The target was a GntR family transcriptional regulator from Anaerotignum faecicola.

Target sequence: MAKNELDLQMEDYQYLPLRDVVFRTLRQAILRGELKPGERLMEIRLANQLGVSRTPIREAIRMLELDGLVIMVPRKGAQVARSRKKI

Starting nanobody, numbered sequentially along the chain: QVQLVESGGGLVQAGGSLRLSCAASGSISNLFAMGWYRQAPGKQRELVAVIFSTGFKLYADSVEGRSTISSDNAKNTVYLQLSSLKPEDTAVYYCNALRLDEDDPDVVPLYWGQGTQVTVSS

Computed backbone of the complex, before any changes:
Amino acid sequence: MAKNELDLQMEDYQYLPLRDVVFRTLRQAILRGELKPGERLMEIRLANQLGVSRTPIREAIRMLELDGLVIMVPRKGAQVARSRKKI
Amino acid sequence: QVQLVESGGGLVQAGGSLRLSCAASGSISNLFAMGWYRQAPGKQRELVAVIFSTGFKLYADSVEGRSTISSDNAKNTVYLQLSSLKPEDTAVYYCNALRLDEDDPDVVPLYWGQGTQVTVSS
């Protein structure tokens, strides 16, 4: 069991869905303040910065909203949440 | 297949500096990102820094202002410059690489190096 848990953890990092890579990248950028509270998440800009299409960006933004790190604001779109988030 | 070889680790006094290198070889034309992680004894592996093929960089909080990630594309090598080192930076540092698969763009093969030890004495 302990050996299998370690092997599973290593296998989890050998092949990743692209949306998970993007999600983890954007989450870290938010937590470090590189994407600031209230900052709009510009899909095309983020896609260009990471070298990916817009699809994994939109998927990652949805995952960030579910985690409370991003909110959807009418007429303005997705923004980094201004309040302290809960993980 | 991608092979990653780290170098540049060693023993250094607190306040000192080290430059870690990671040379990539093999099927490297589609590398999307390369990064550095570290693992201290009894702790989980954690991100230190990542650089994307576009030049975008991201750093962990614990090394912000004390590290610089860079690449030399002609040598297929990524560097991590660490400065103002602290004893808590003592860890095995691992290079990783993410490759985009043109046949399956939803999947990102991930490769790890063997690691290089950094030890910071007080």
């Amino acid at each position: 069991m302990a050996k299998n848990e370690l092997d599973l953890q290593m296998e989890d990092y050998q092949y990743l869905p692209l949306r998970d890579v993007v999600f983890r990248t954007l989450r870290q950028a938010i937590l470090r303040g590189e994407l600031k509270p209230g900052e709009r998440l510009m899909e095309i800009r983020l896609a260009n910065q990471l070298g990916v299409s817009r699809t994994p960006i939109r998927e990652a933004i949805r995952m960030l909203e579910l985690d409370g790190l991003v909110i959807m604001v009418p007429r303005k779109g997705a923004q980094v949440a201004r309040s302290r988030k809960k993980i | 297949q991608v092979q990653l070889v780290e170098s540049g680790g060693g023993l250094v006094q607190a306040g000192g500096s080290l430059r870690l290198s990671c040379a990539a070889s093999g099927s490297i034309s589609n590398l999307f990102a390369m990064g550095w992680y570290r693992q201290a004894p009894g702790k989980q592996r954690e991100l230190v820094a990542v650089i994307f093929s576009t030049g975008f960089k991201l750093y962990a909080d614990s090394v912000e202002g004390r590290s610089t990630i860079s690449s030399d594309n002609a040598k297929n090598t990524v560097y991590l410059q660490l400065s103002s080192l602290k004893p808590e930076d003592t860890a095995v540092y691992y290079c990783n690489a993410l490759r985009l698969d043109e046949d399956d763009p939803d999947v990102v093969p991930l490769y790890w190096g063997q690691g290089t030890q950094v030890t910071v004495s007080s």

All structures and binding effects described here were computed predictions, and none was measured experimentally.

The first variant carried Y59F in CDR2, where Tyr59 made a backbone hydrogen bond to target Arg32. The predicted effect on binding was detrimental, and the starting design remained the parent, the best design so far. The variant could not be placed reliably on the target. Phenylalanine lacks only the side-chain hydroxyl, so the backbone contact did not explain the loss.

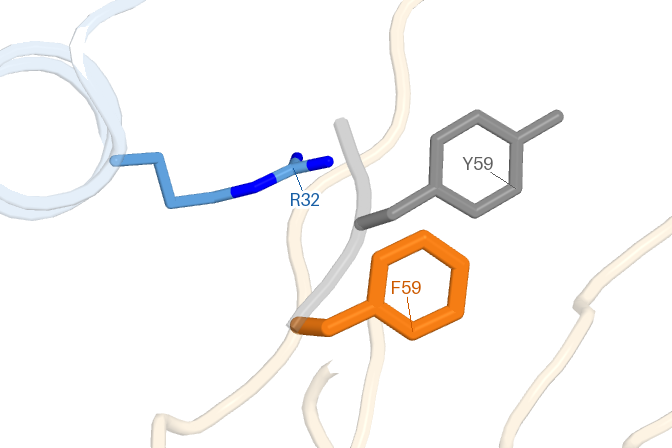
Y59F beside target Arg32, with the old side chain in gray, the new one in orange and target residues in blue. Only one of the repeated predictions is pictured each time, with dashes for its possible hydrogen bonds; the text follows the consensus of the predictions, so the two can differ.

L100F changed a CDR3 leucine that only grazed target Leu18 and Gly51. With this edit included, the binder was expected to outbind the parent, and the variant took its place. Phe100 packed against target Val52, while binder Val108 shifted its packing from target Val21 to Leu16. The larger ring probably reached a hydrophobic patch that leucine had left mostly uncovered.

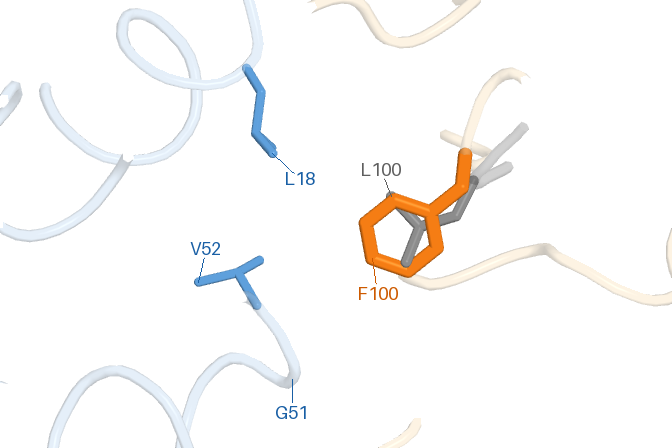
L100F with target Leu18, Gly51 and Val52.

Y111R replaced the CDR3 tyrosine that lay against target Tyr13. The edit rendered the modelled binder far less potent at binding the target, and it was dropped. No dependable binding geometry emerged. A flexible, charged side chain was probably a poor substitute for one aromatic ring resting on another.

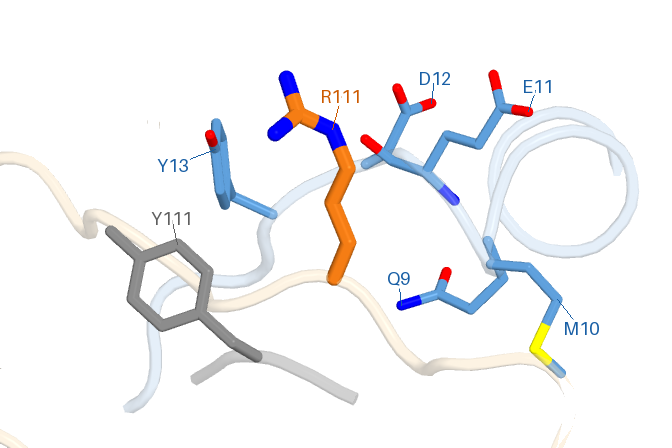
Y111R laid onto the parent's pose, near target Gln9 through Tyr13.

L58Y altered CDR2 where Leu58 rested on the helical target residues Thr25, Gln28 and Ala29. Its effect on computed binding was strongly detrimental, so Leu58 stayed. The variant had no well-defined position on the target. A long, rigid ring may have been too bulky to sit against this face of the helix.

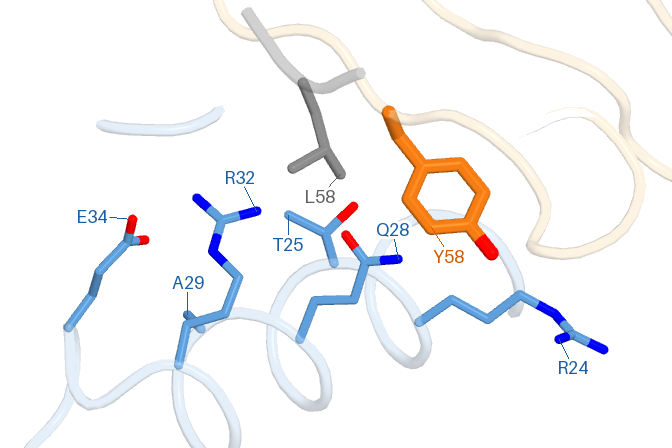
L58Y with target Thr25, Gln28, Ala29 and their neighbors.

F52L edited another CDR2 residue, Phe52, which contacted target Thr25 and Leu50. As long as it carried this edit, the binder was predicted to fall far short of the parent, and Phe52 was kept. The resulting complex was too uncertain to read contacts from. Leucine is also hydrophobic, but it probably lacked the reach and flat surface to span both target residues.

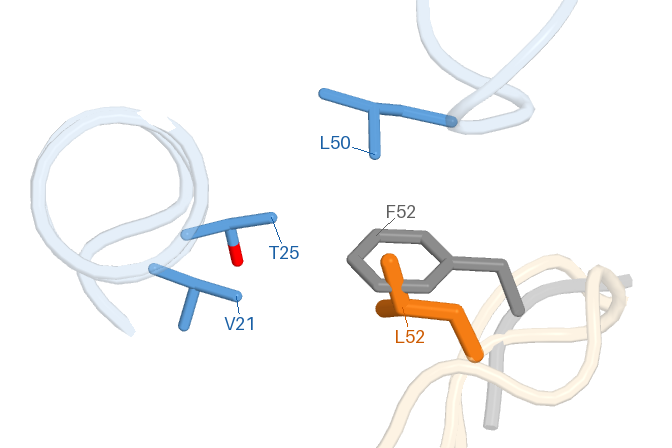
F52L with target Val21, Thr25 and Leu50.

F32L made the same substitution in CDR1, where Phe32 packed against target Leu18, Val21 and Val52. It rendered the binder more potent in the prediction and was carried forward with L100F. Leu32 only brushed those residues and target Leu50. Binder Phe100 gained packing on target Leu18, binder Val108 moved back from target Leu16 to Val21, and binder Phe56 lost its contact with target Gln49. The smaller side chain may have given CDR3 room to settle onto the hydrophobic patch.

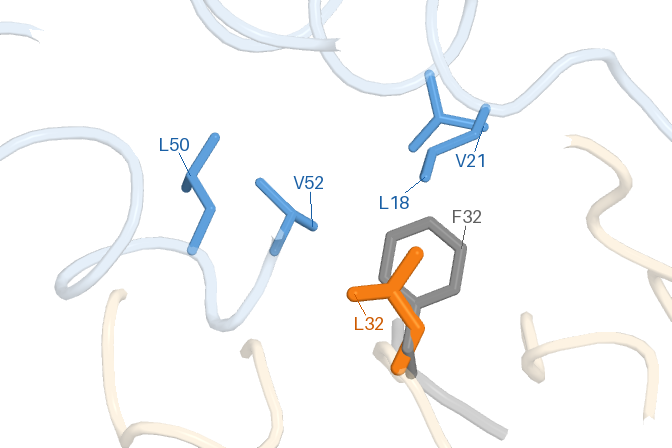
F32L with target Leu18, Val21, Leu50 and Val52.

The next variant was L58W+F100Y+V108Y. In the parent, Leu58 touched target Thr25, Gln28 and Ala29, and Phe100 covered target Leu18 and Val52. Val108 packed against target Leu18 and Val21 and shared a backbone hydrogen bond with target Leu16. The joint effect on predicted binding was strongly detrimental, and none of the edits was kept.

The binder shifted on the target. Trp58 lay against target Arg24, Thr25 and Gln28, hydrogen-bonding to the latter two, while Tyr100 found no stable partner. Tyr108 met target Leu18 and Pro56 and hydrogen-bonded to Ser53 in place of Leu16. Despite some new hydrophobic contacts elsewhere, the backbone bonds from binder Tyr59 to target Arg32 and from binder Asp106 to target Leu18 also disappeared. Added bulk probably pushed the binder out of register, though no single edit could be blamed.

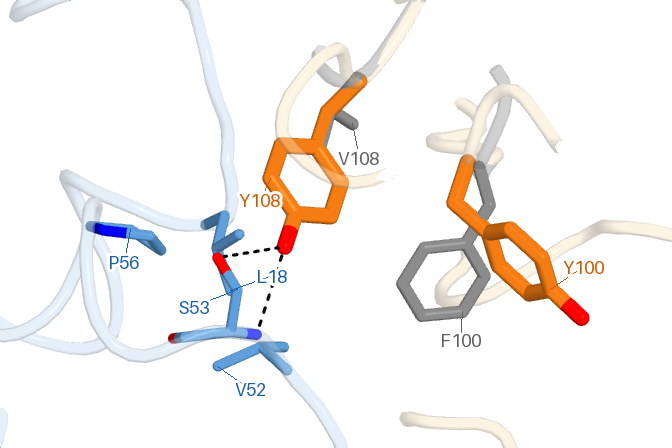
V108Y and F100Y with target Leu18, Val52, Ser53 and Pro56, the parent laid onto the new pose.

V108A trimmed the CDR3 valine that sat against target Leu18 and Val21 and paired its backbone with target Leu16. With alanine there, the binder was expected to underperform the parent by a wide margin, and the edit was discarded. No convincing complex formed in the model. Alanine can make the same backbone bond, so the likelier cause was the loss of valine's packing or of its preference for an extended strand.

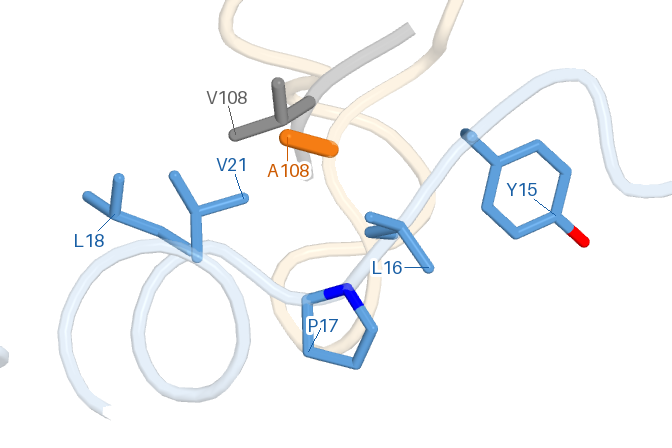
V108A laid onto the parent's pose, with target Tyr15 through Leu18 and Val21.

L32I changed the CDR1 leucine that lightly touched target Leu18, Val21, Leu50 and Val52. The edit rendered the binder far less potent in the model, and Leu32 stayed. The variant's placement was unreliable. Such faint contacts did little to explain so large a loss, although isoleucine's branch next to the backbone might have disturbed the loop.

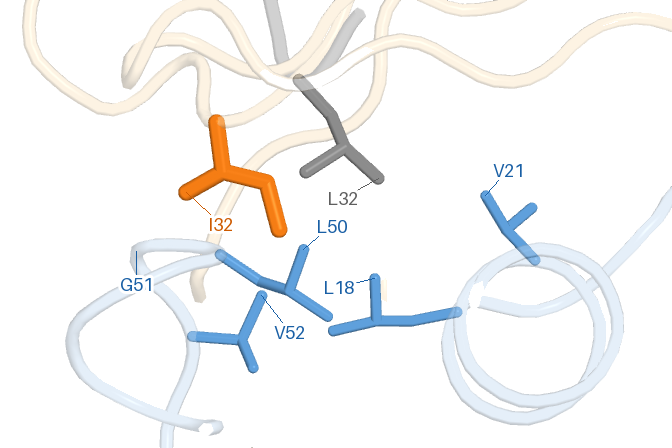
L32I with target Leu18, Val21, Leu50, Gly51 and Val52.

F56L replaced the CDR2 ring that leaned on target Leu50. The computed effect on binding was strongly detrimental, and the parent was unchanged. The model did not settle on a trustworthy pose. The broader phenylalanine probably covered Leu50 more effectively than leucine could.

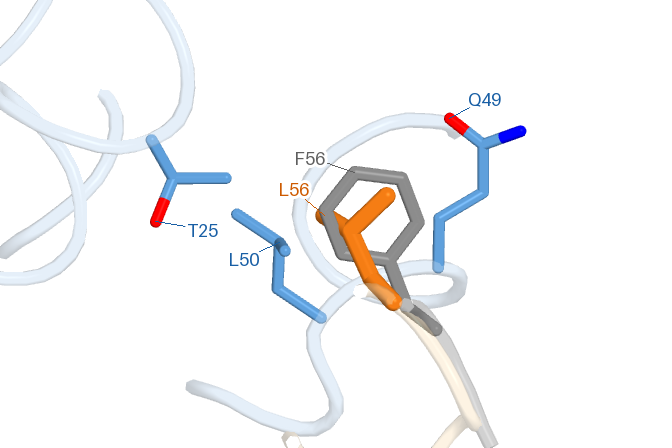
F56L with target Thr25, Gln49 and Leu50.

L98I altered a residue near the start of CDR3 that just reached target Val21. With this edit present, the binder was predicted to trail far behind the parent, so Leu98 was retained. No reliable arrangement of the two proteins was found. The marginal contact offered little explanation, but branching close to the backbone may have fitted poorly at the base of the loop.

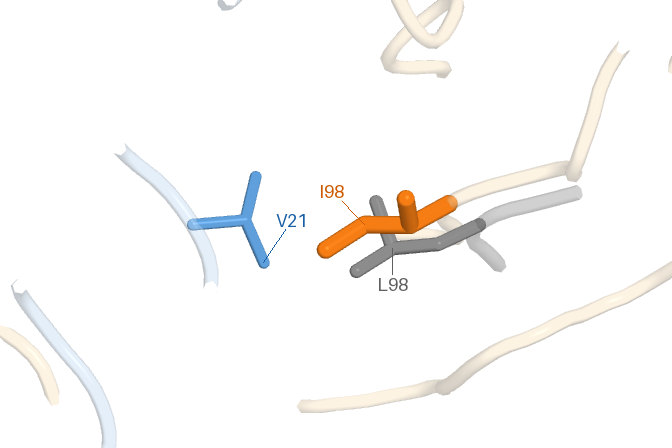
L98I with target Val21.

D106N+P109I+L110S changed the stretch of CDR3 that ran alongside a target strand. Asp106 shared a backbone hydrogen bond with target Leu18, and Pro109 skimmed target Gln14 and Tyr15. Leu110 paired its backbone with target Gln14 and packed against Gln14 and Leu16. Together the edits rendered the binder more potent in the prediction, and this variant became the parent.

Asn106 and Ser110 kept the backbone bonds, and Ser110 still touched target Leu16. Ile109 packed against target Tyr13 and Tyr15, binder Trp112 gained a backbone bond with target Asp12, and binder Val108 traded packing on target Val21 for Leu16. Replacing proline with a strand-favoring hydrophobic residue plausibly extended the pairing, but the contribution of each edit was not isolated.

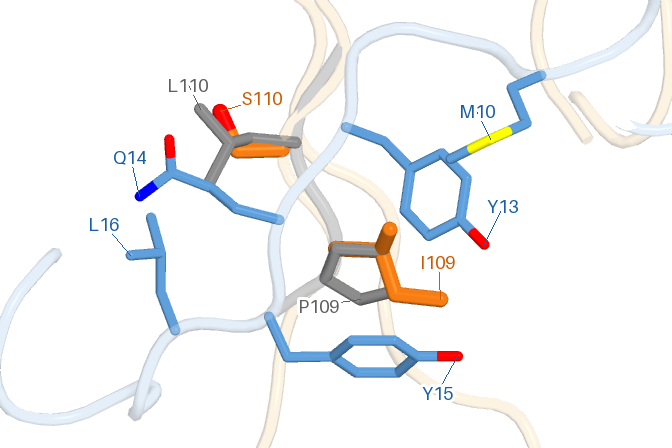
L110S and P109I with target Met10 and Tyr13 through Leu16.

F56L+D101E+I109L involved Phe56, which rested on target Leu50, Asp101 in CDR3, which grazed target Tyr15, and Ile109, which lay across target Tyr13 and Tyr15. The combined effect on predicted binding was detrimental, and the edits were dropped. Each new residue kept its predecessor's partners, but binder Leu58 lost target Ala29, and the backbone bond between binder Trp112 and target Asp12 disappeared. F56L was a suspect, having fared badly alone in an earlier parent, though Leu109 may also have supported the strand less well.

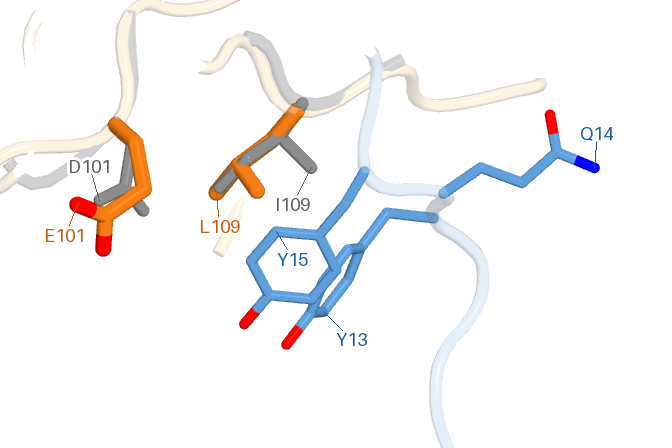
I109L and D101E with target Tyr13, Gln14 and Tyr15.

L58N put a polar residue of similar size where Leu58 met target Thr25, Gln28 and Ala29. With it included, the binder was expected to track the parent closely, and the edit was not adopted. Asn58 packed only against Gln28, while binder Phe56 picked up target Thr25. That compensation may have helped, and the contrast with tyrosine suggested that size mattered more here than hydrophobicity.

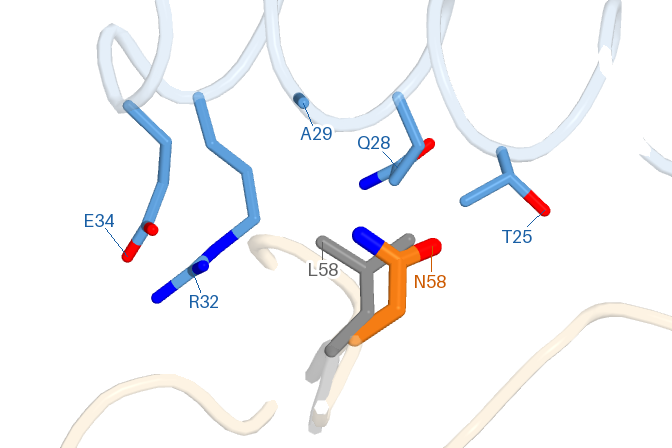
L58N with target Thr25, Gln28, Ala29, Arg32 and Glu34.

L32I+L58I+V107I placed an isoleucine in each CDR. Leu32 had lightly touched target Leu18, Val21 and Leu50 through Val52, Leu58 had contacted target Thr25, Gln28 and Ala29, and Val107 had rested on target Tyr15. The edits rendered the modelled binder less potent, and the parent stood. Ile58 and Ile107 kept the same partners, and binder Val108 regained target Val21, but Ile32 brushed only target Leu18 and Leu50. Its earlier result made L32I a plausible cause, although this variant could not separate the edits.

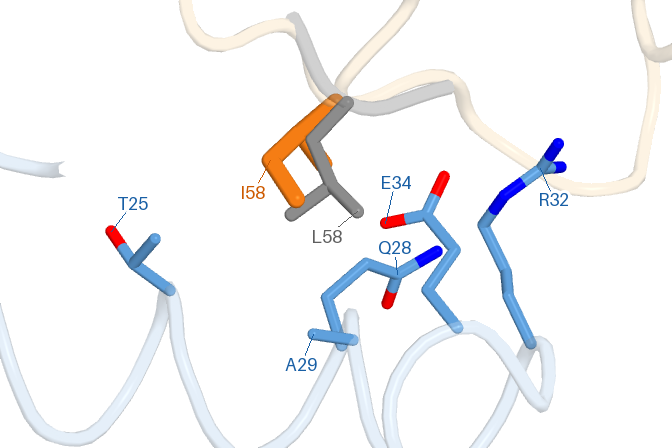
L58I with target Thr25, Gln28, Ala29, Arg32 and Glu34.

L98M changed the CDR3 leucine that, in this parent, packed against target Val21. The predicted effect on binding was about neutral, and Leu98 stayed. Met98 held the same contact, while binder Val108 switched its packing from target Leu16 to Val21. Like leucine, methionine is hydrophobic and unbranched next to the backbone, which may explain why it was tolerated where isoleucine had not been.

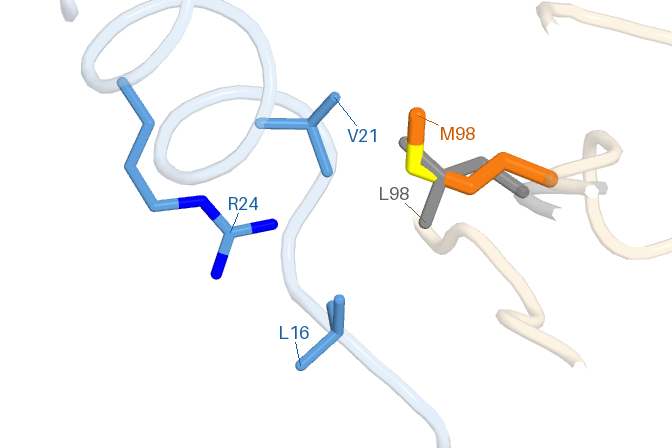
L98M with target Leu16, Val21 and Arg24.

Y59R replaced the CDR2 tyrosine whose backbone hydrogen-bonded to target Arg32. With arginine there, the binder was computed to bind about as well as the parent, which was retained. Arg59 made only glancing contact with Arg32, and packing against that target residue passed from binder Glu64 to Asp61. These acidic framework residues may have held Arg32 well enough to offset the lost bond. The contacts did not show why arginine was tolerated and phenylalanine was not.

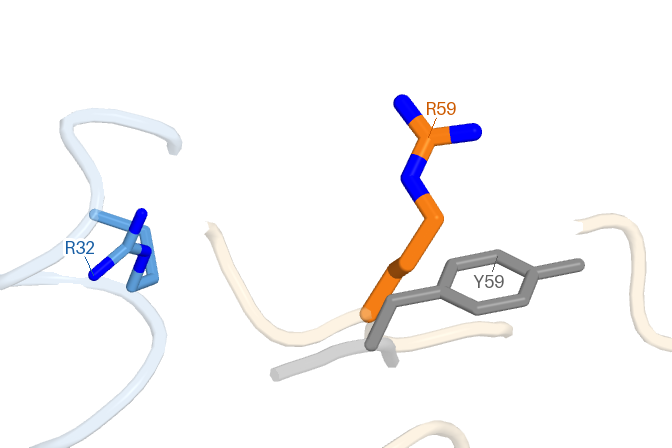
Y59R with target Arg32.

The best design overall carried F32L+L100F+D106N+P109I+L110S. It was predicted to bind far better than the starting nanobody, and its interface was modelled with confidence.

Final sequence: QVQLVESGGGLVQAGGSLRLSCAASGSISNLLAMGWYRQAPGKQRELVAVIFSTGFKLYADSVEGRSTISSDNAKNTVYLQLSSLKPEDTAVYYCNALRFDEDDPNVVISYWGQGTQVTVSS

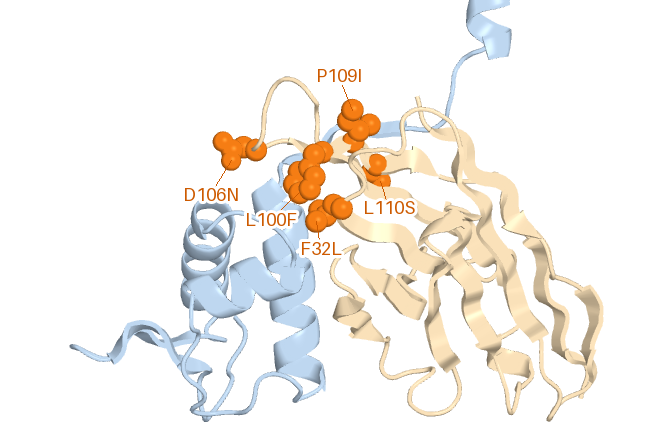
The whole final complex, with the target in pale blue, the binder in pale orange and side chains that differ from the start as orange spheres.

The predictions favored a binder whose CDR3 paired with the target's strand, with backbone bonds from binder positions 106, 108, 110 and 112 to target Leu18, Leu16, Gln14 and Asp12, respectively. Polar Asn106 and Ser110 were compatible with this pairing. Strand-favoring hydrophobic residues suited positions 107 to 109, where Val108 did far better than alanine, and aromatic Tyr111 suited target Tyr13.

The target's hydrophobic surface around Leu18, Val21, Leu50 and Val52 was best served by phenylalanines at binder positions 52, 56 and 100, leucine at 32, and leucine or methionine at 98. Against the target helix, binder position 58 accepted a medium-sized leucine or asparagine. Target Arg32 formed salt bridges with binder Asp61 and Glu64, which were never edited, and nearby binder position 59 accepted the polar-tipped tyrosine or arginine.

In the binder, the predictions argued against isoleucine at 32 or 98, leucine at 52 or 56, a large aromatic at 58, phenylalanine at 59, alanine at 108 and arginine at 111. They also disfavored added bulk that gained side-chain contacts at the cost of the backbone pairing.